# Refining a minibinder against a bacterial CYTH domain-containing protein

The target is a bacterial CYTH domain-containing protein.

Target sequence: MSHSPEVEAKVLETTEAEMLPRLTELGFKPYFEGILKAQWLINPANGEKLRVRQEGGILMIEYKEPVGGGTEHIKSNKETGFEARDFEAAIATLSKIGLEKVGLPSIKRRVSYVLNYSDPDNKVRLDFDTYSNLMGKPIPEFLEIEATNSEKVYTTAEALGLERSDCKKYGPEDLFKHYYPDEEVV

Starting binder sequence: LSRFFDDAELARLYVAYRRALFAGEDTNPLFEQIMERMRAAGFSEEDQKEFAALLSDRSIFRFPAEQ

Computed backbone of the complex, before any changes:
């Protein structure tokens, strides 16, 4: 794993169609297009957690270790996951052995573009995400800039014609609250 | 590739086309709009053929290589 692969910021209401001329001129190349789904489940007897996550045609089941279990133990990859036939069937199967869903599934469409992807120190990824379901509600298309450090995130935003102040350090709950300030988080 | 997307309307139509194609929707109306836009913008017949091939090429997007 690289040193800091998860520095990211969201630029709200910024679309693929709007940015395509600029990102292609900058040399970004197509990378991913697909549906991403995620559902957490918990074993109510001991608090162990699994996440069923679908990314395009690949379904992964990620296990969180209960002993000393922080989120750092769920940074799993193919070593801790396996393919399953479909998202709903995997959840239904896990429910039969006693796991319970935590919150609602998230569902989003993602289109990704990358620059310098073979260079782990300089790679940048642009993700254009549209939630059909985040905590039960849709979220309009937004841009996520992912880079090795904060300065690269900001300079990328500027190269796309955006401002540093447009970059938000929002997690999923922050994003939901921005659009639905009077709704309960589920 | 970038020479096609200097035209912002063509970029918008391309994205709309790709989304319709991904969703399994009828792309013919968008294809016709794209070709008309290309002619109006002065693209050669060869460029039009090249872009038409790009419109249907699903292989330019791939699954993420890293997690």
């Amino acid at each position: 794993m690289s040193h800091s692969p998860e520095v990211e910021a969201k630029v709200l209401e910024t679309t693929e169609a709007e940015m395509l001329p600029r990102l292609t001129e900058l040399g970004f190349k197509p990378y991913f297009e697909g549906i991403l789904k995620a559902q957490w489940l918990i074993n109510p007897a001991n608090g162990e957690k699994l996440r069923v996550r679908q990314e395009g045609g690949i379904l992964m089941i990620e296990y969180k270790e209960p002993v000393g279990g922080g989120t750092e133990h769920i940074k799993s990859n193919k070593e801790t996951g396996f393919e399953a036939r479909d998202f709903e069937a995997a959840i239904a199967t896990l429910s039969k052995i006693g796991l319970e869903k935590v919150g609602l599934p998230s569902i989003k469409r993602r289109v990704s573009y990358v620059l310098n992807y073979s260079d782990p120190d300089n790679k940048v990824r642009l993700d254009f995400d549209t939630y059909s379901n985040l905590m039960g509600k849709p979220i309009p298309e937004f841009l996520e800039i992912e880079a090795t450090n904060s300065e690269k995130v900001y300079t990328t935003a500027e190269a796309l014609g955006l401002e540093r102040s447009d970059c938000k350090k929002y997690g999923p709950e922050d994003l939901f609250k921005h659009y639905y300030p009077d709704e309960e988080v589920v | 590739l970038s020479r096609f997307f200097d035209d912002a309307e063509l970029a918008r139509l391309y994205v709309a086309y790709r989304r319709a194609l991904f969703a399994g929707e009828d792309t013919n109306p968008l294809f016709e709009q794209i070709m008309e836009r290309m002619r109006a913008a002065g693209f050669s017949e060869e460029d039009q053929k090249e872009f038409a091939a790009l419109l249907s090429d699903r292989s330019i997007f791939r699954f993420p290589a890293e997690q």

All structures and binding effects described here are computed predictions, not measurements.

## Step 1: S2V/V15G/R18K

With S2V/V15G/R18K, the binder is predicted to bind worse than the starting design, which remains the baseline. Originally, its Ser2 rests on the target's Thr24, Val15 lies against target Glu16 and Ala17, and Arg18 forms a salt bridge with target Glu33. The variant cannot be placed reliably, so its contacts are unknown. Glycine removes a packing side chain and tends to loosen helices, while lysine keeps the charge with less reach; either could contribute.

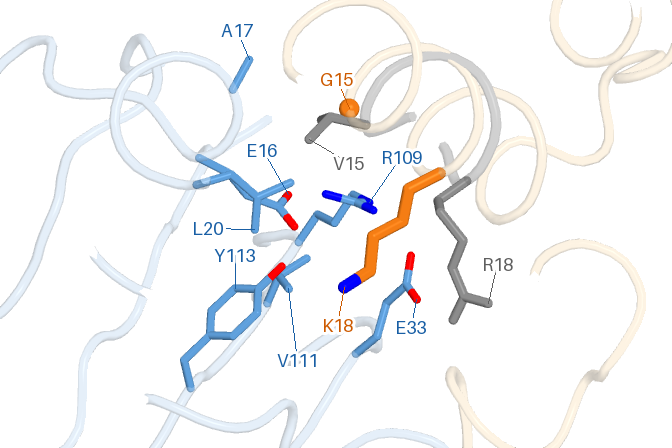
V15G/R18K overlaid on the baseline pose near target Glu16, Ala17 and Glu33, with old side chains gray, new ones orange and target residues blue. These views use one predicted model apiece and draw its polar contacts as dashes; the discussion ignores those that don't recur across predictions.

## Step 2: F5Y/F61V/F63V

F5Y/F61V/F63V is predicted to weaken binding and is discarded. In the baseline, the binder's Phe5 lies on Leu20 and Thr24 of a target helix. Its loop residue Phe61 covers a patch of target strands made of Pro30, Phe32, Glu33, Val111 and Tyr113, whereas Phe63 only grazes target Tyr31. No dependable pose emerges for the variant, but valine is plausibly too small to cover that patch.

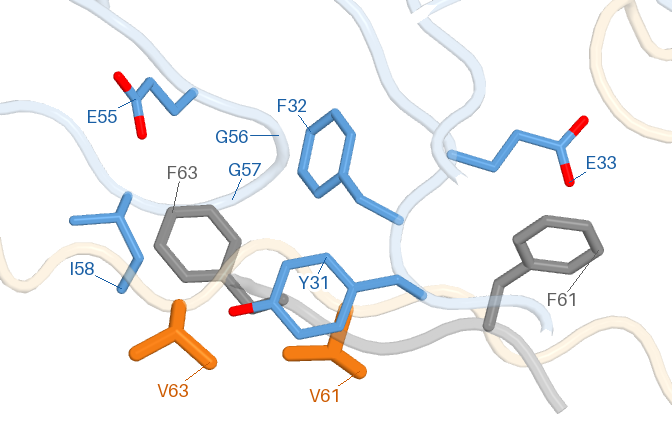
F61V/F63V overlaid on the baseline pose, beside target Tyr31, Phe32 and Glu33.

## Step 3: L1M/D6R

The pair L1M/D6R is predicted to stabilize the complex and becomes the new baseline. At the binder's tip, Leu1 has no lasting contact, but Met1 reaches the target's Pro30, perhaps because its flexible, unbranched chain settles more easily on that nonpolar ring. Binder Phe22 also gains packing against target Arg109. Neither aspartate nor arginine at binder position 6 holds a contact here, and the two replacements' contributions cannot be separated.

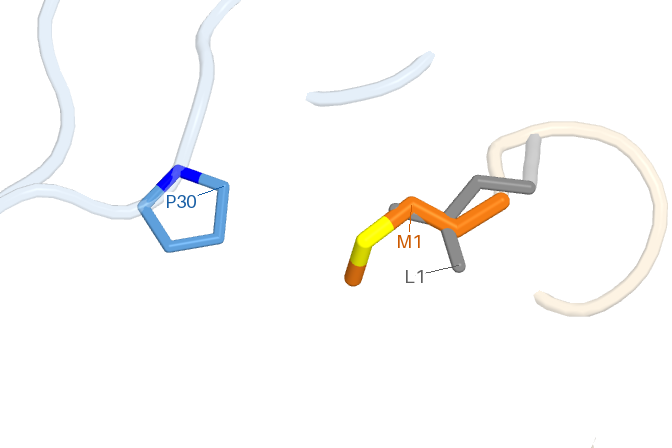
L1M beside target Pro30.

## Step 4: F5H/R18M

F5H/R18M is predicted to destabilize the complex, so the baseline stands. The binder adopts a different pose: position 5 leaves the target's Leu20 and Thr24 for Gly98, and position 18 trades its salt bridge with target Glu33 for packing on target Phe82. Histidine is more polar than phenylalanine, and methionine has no charge to pair with glutamate, so both may loosen the hold on the original site.

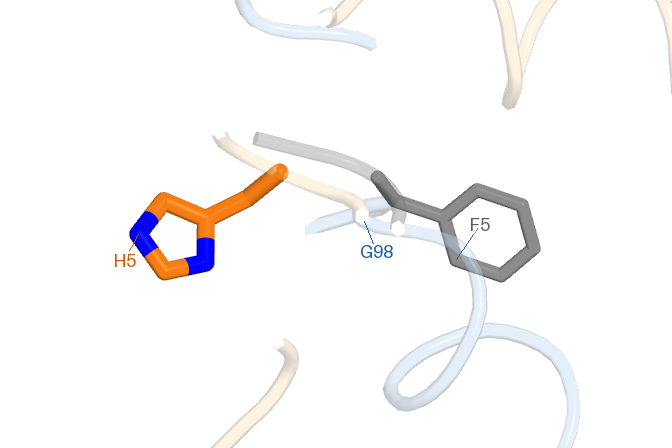
F5H near target Gly98, with the old binder overlaid on the new pose.

## Step 5: R18K/F63E/P64L

The R18K/F63E/P64L variant is predicted to bind far worse and is dropped. In the baseline, binder Arg18 pairs with target Glu33, binder Phe63 now leans on target Phe32 and Ile58, and binder Pro64 has no regular partner. The variant's placement is too uncertain to read. A shortened cation at 18 or a carboxylate beside nonpolar surface at 63 could be costly.

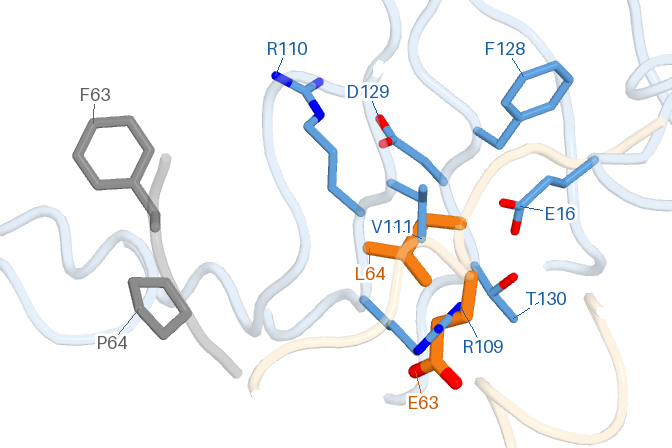
F63E/P64L overlaid on the baseline pose, with target Glu16, Arg109 and Val111 drawn.

## Step 6: Y14L/F61Y/E66D

Y14L/F61Y/E66D is predicted to weaken binding greatly, leaving the baseline unchanged. Beforehand, the binder's Tyr14 sits against target Leu20, Phe61 occupies the strand patch, and Glu66 brushes target Gly57. Afterwards there is no trustworthy pose. Tyrosine adds only a hydroxyl at 61, but that group needs room and a hydrogen-bond partner, which the patch may not offer. Losing the ring at 14 is another candidate.

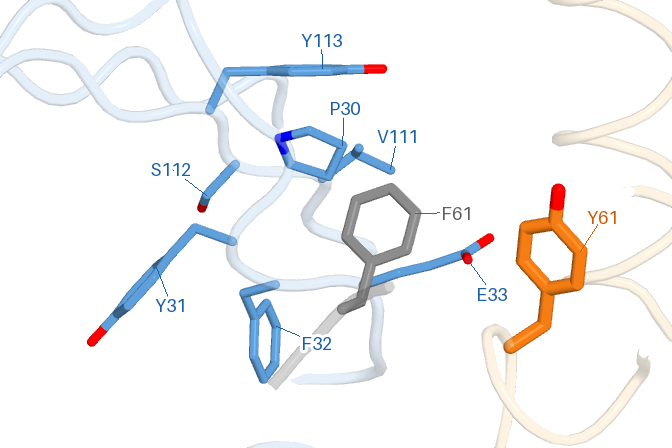
F61Y overlaid on the baseline pose among target Pro30, Phe32, Val111 and Tyr113.

## Step 7: R18S/R62V/F63Y

Together, R18S/R62V/F63Y are predicted to destabilize the complex severely, and none is kept. The baseline has binder Arg18 paired with target Glu33, a backbone hydrogen bond between binder Arg62 and target Tyr31, and binder Phe63 against target Phe32 and Ile58. The new contacts cannot be determined. Valine could in principle keep a backbone bond, but serine cannot form a salt bridge, making position 18 a reasonable suspect.

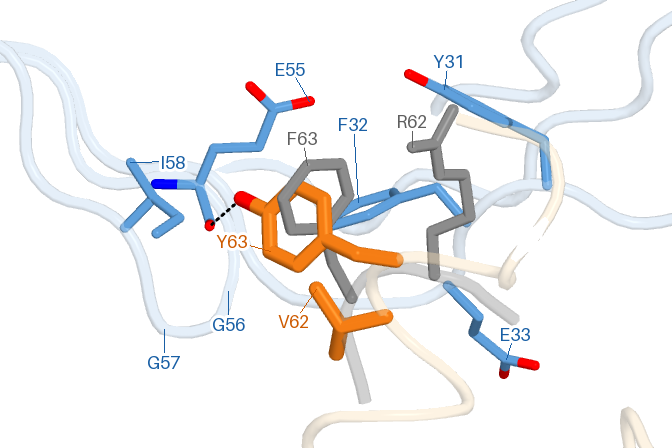
R62V/F63Y near target Tyr31, Phe32 and Ile58.

## Step 8: F22H/F61K

With F22H/F61K, the design is predicted to bind worse, and the baseline is retained. Binder Phe22 spans the target's Glu33, Gly34, Ile35 and Arg109; His22 keeps only Glu33, though it adds a hydrogen bond there. Binder Lys61 touches just Tyr31 of the target's strand patch. The pose shifts, bringing binder Met1 onto target Thr24 and breaking binder Arg62's backbone bond. The new polar contact apparently does not repay the lost packing.

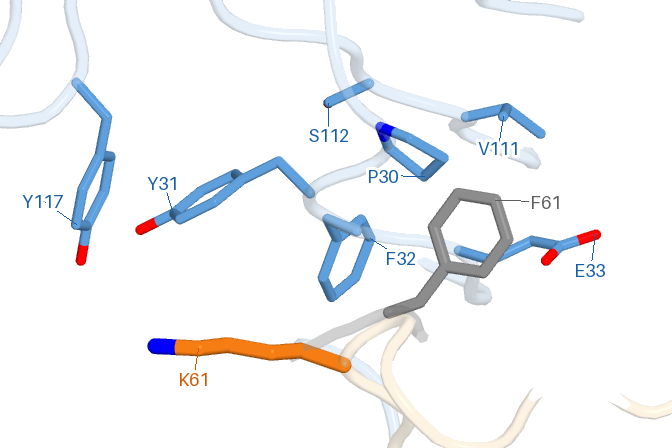
F61K with target Pro30, Tyr31, Phe32 and Val111.

## Step 9: L21R/A23D/P64L

L21R/A23D/P64L is predicted to strengthen binding, and all three replacements enter the baseline. None of these binder positions touches the target consistently, before or after, so the contacts do not explain the gain. P64L also appears in the unfavorable step 5, a reminder that a group's result is not a verdict on each member.

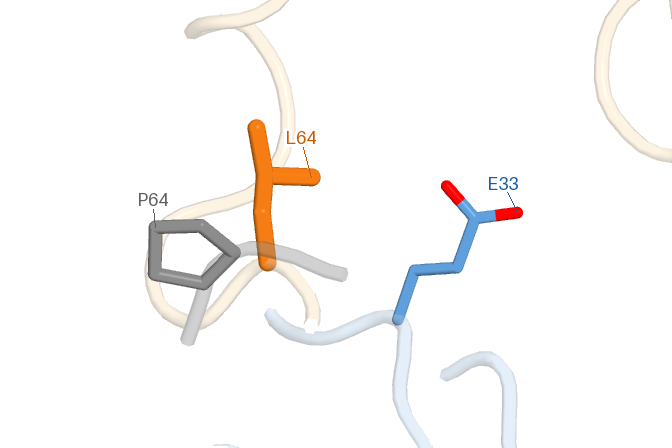
P64L with target Glu33.

## Step 10: F22W/I60E/F61K

F22W/I60E/F61K is predicted to weaken binding sharply and is set aside. Binder Trp22 retains the target's Gly34, Ile35 and Arg109 but loses Glu33. Binder position 60 exchanges packing on target Pro30 for a hydrogen bond to the backbone of target Gly57, while Lys61 leaves the strand patch altogether. In the shifted pose, binder Phe63 meets target Pro30, and binder Arg62 loses its backbone bond. Charged side chains seem poorly suited to a loop that covers largely nonpolar surface.

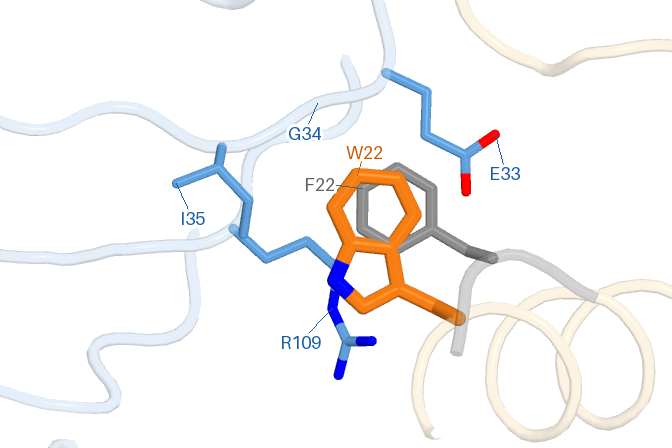
F22W beside target Glu33, Gly34, Ile35 and Arg109.

## Step 11: F5R/R12F/E66Q

A binder carrying F5R/R12F/E66Q is predicted to bind much worse, so the baseline holds. There, its Arg12 only skims target Ala17 and its Glu66 skims target Gly56 and Gly57, whereas Phe5 is seated on target Leu20 and Thr24. Without a credible pose for the variant, the cause is uncertain, though putting a charge against that leucine is a likely penalty.

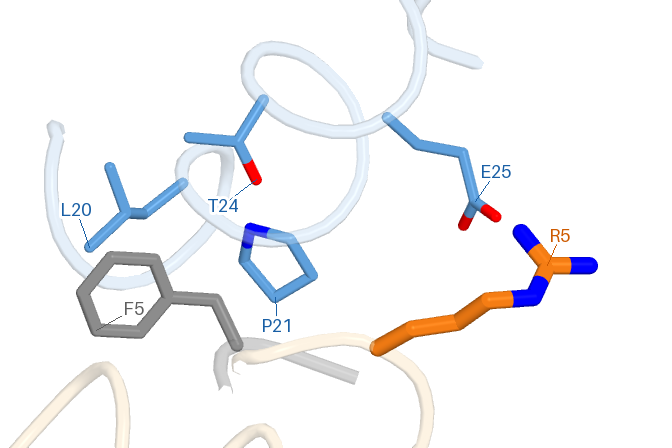
F5R overlaid on the baseline pose near target Leu20, Pro21, Thr24 and Glu25.

## Step 12: F5M/F22I/A65L

F5M/F22I/A65L is predicted to destabilize the complex greatly and is not adopted. Binder Met5 preserves the contacts with target Leu20 and Thr24, and position 65 still has no steady partner. Binder Ile22 keeps target Glu33 but gives up Gly34, Ile35 and Arg109, suggesting that a branched chain cannot stand in for a flat ring. Binder Met1 gains target Thr24 and binder Asp23 forms a salt bridge with target Arg109, yet these do not compensate.

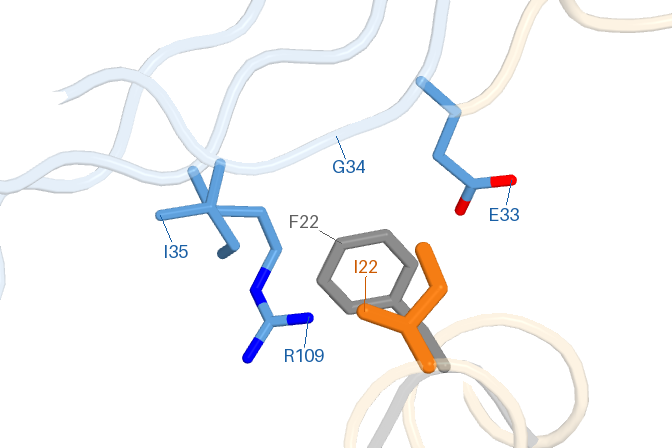
F22I with target Glu33, Gly34, Ile35 and Arg109.

## Step 13: S2A/A8P/F63N

The S2A/A8P/F63N variant is predicted to bind better and takes over as the baseline. Binder Ala2 keeps serine's contact with target Thr24 and adds Glu25, while position 8 still just brushes target Pro21. Binder position 63 leaves target Phe32 for a target loop, where Asn63 rests on Gly56 and hydrogen-bonds to the backbone of Gly57. A small amide suits the exposed backbone of glycines, although the gain belongs to the three replacements jointly.

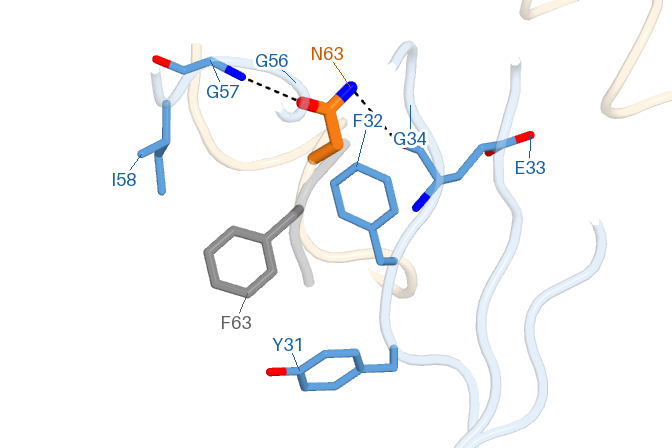
F63N near target Phe32, Gly56, Gly57 and Ile58.

## Step 14: F5V/R19F/F61N

F5V/R19F/F61N is predicted to weaken binding by a wide margin and is rejected. In the baseline, binder Arg19 forms a salt bridge with target Glu141 while lying near the like-charged target Arg109. Phenylalanine would remove both the attraction and the repulsion. Binder Val5 and Asn61 offer less nonpolar surface to the target's helix and strand patch, respectively. These are only possibilities, since the variant has no well-defined pose.

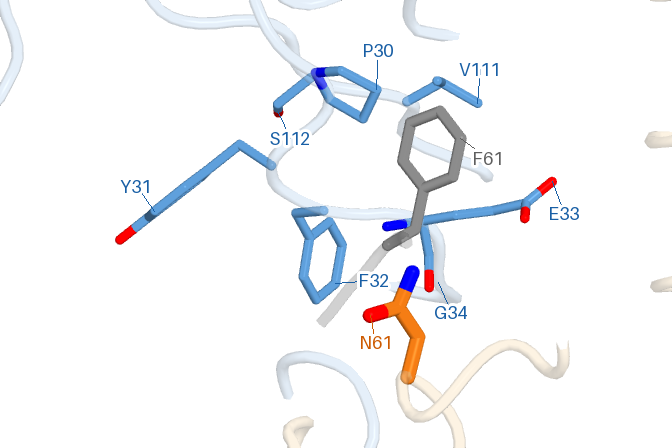
F61N overlaid on the baseline pose among target Pro30, Phe32, Glu33 and Val111.

## Step 15: A11R/M35K/F61W

A11R/M35K/F61W is predicted to destabilize the complex strongly, and the baseline stays. The binder's small Ala11 fits against target Leu20 and Pro21, its Phe61 fills the strand patch, and its Met35 makes no persistent target contact. The variant cannot be positioned with confidence. Arginine at 11 and tryptophan at 61 may be too bulky, and lysine at 35 might disturb the binder's own fold.

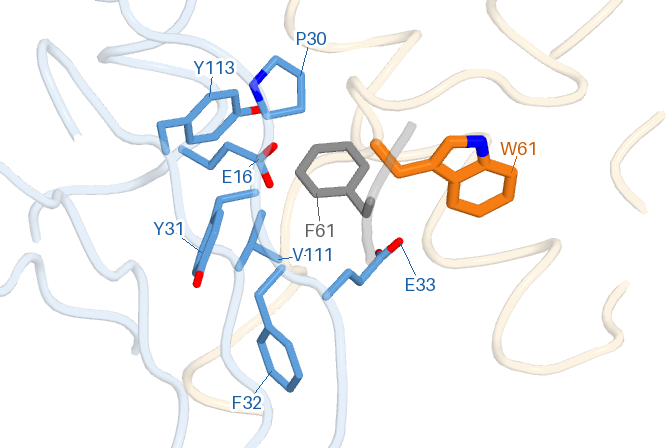
F61W overlaid on the baseline pose beside target Pro30, Phe32, Val111 and Tyr113.

## Step 16: F5Y/R12F/F61M

With F5Y/R12F/F61M, the design is predicted to bind far worse and is not carried forward. Binder Tyr5 adds target Pro21 to Leu20 and Thr24, and binder Phe12 turns a glancing contact into packing on target Ala17 and Glu18. However, binder Met61 loses target Phe32 from the strand patch, binder Met1 leaves target Pro30, and binder Asn63 leaves target Gly56. Those losses may outweigh both the added packing and the separation of binder Arg18 from the like-charged target Arg109.

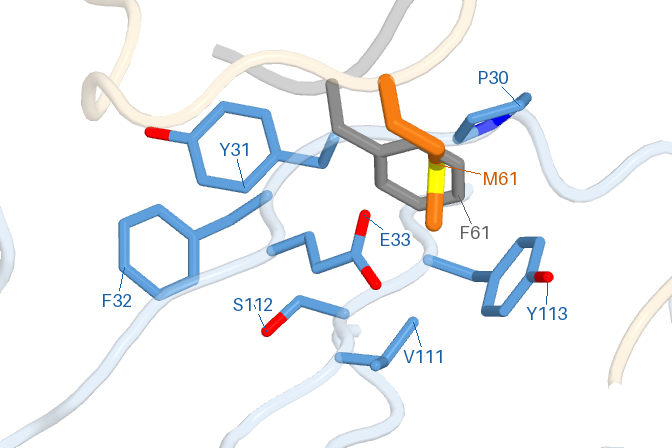
F61M among target Pro30, Phe32, Val111 and Tyr113.

## Step 17: R12A/F22R

R12A/F22R is predicted to weaken binding, so neither replacement is kept. Binder position 12 grazes target Ala17 either way. Binder Arg22 gains a salt bridge with target Glu33 but loses the ring's packing on target Gly34 and Ile35. It also brings positive charge against target Arg109, although binder Arg18 is no longer close to that residue. A neutral ring appears to suit this mixed-charge surface better.

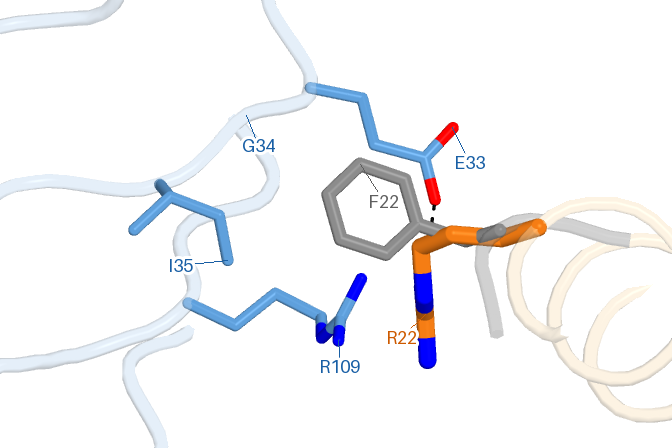
F22R beside target Glu33, Gly34, Ile35 and Arg109.

## The final design and what the target favors

The best design comes from step 13 and carries L1M/S2A/D6R/A8P/L21R/A23D/F63N/P64L. It is predicted to bind far better than the start, with a confidently modelled interface in which binder Arg6 now forms a salt bridge with target Glu25.

Final binder sequence: MARFFRDPELARLYVAYRRARFDGEDTNPLFEQIMERMRAAGFSEEDQKEFAALLSDRSIFRNLAEQ

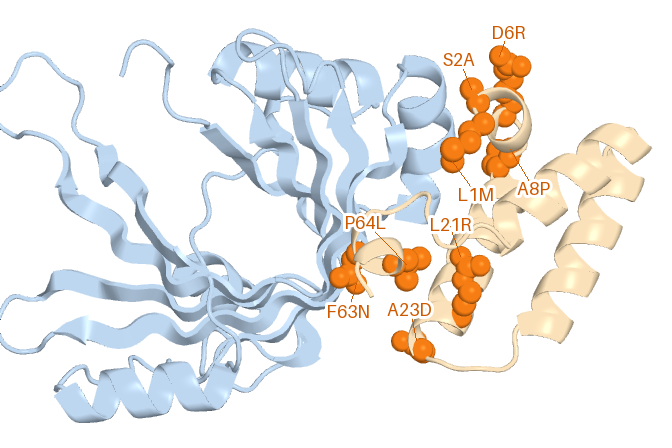
The whole final complex, with the target pale blue, the binder pale orange and side chains that differ from the start as orange spheres.

The predictions favor keeping the core and adjusting its edges, though no replacement is tested alone. In that core, the binder's Phe61 covers the target strands around Pro30, Phe32 and Val111, its Phe22 lies across target Glu33 to Ile35 and Arg109, and its Phe5 meets target Leu20 and Thr24. Binder Ala11, Tyr14 and Val15 complete the packing on the target helix. Binder Arg18 pairs with target Glu16 and Glu33, binder Arg19 with target Glu141, and the backbone at binder position 62 bonds to target Tyr31.

At the edges, the favored binder has methionine at 1, alanine at 2, arginine at 6 and asparagine at 63. The predictions argue against shortening or neutralizing Arg18 and against resizing the three core phenylalanines or making them polar, even when the replacement offers a new hydrogen bond or salt bridge.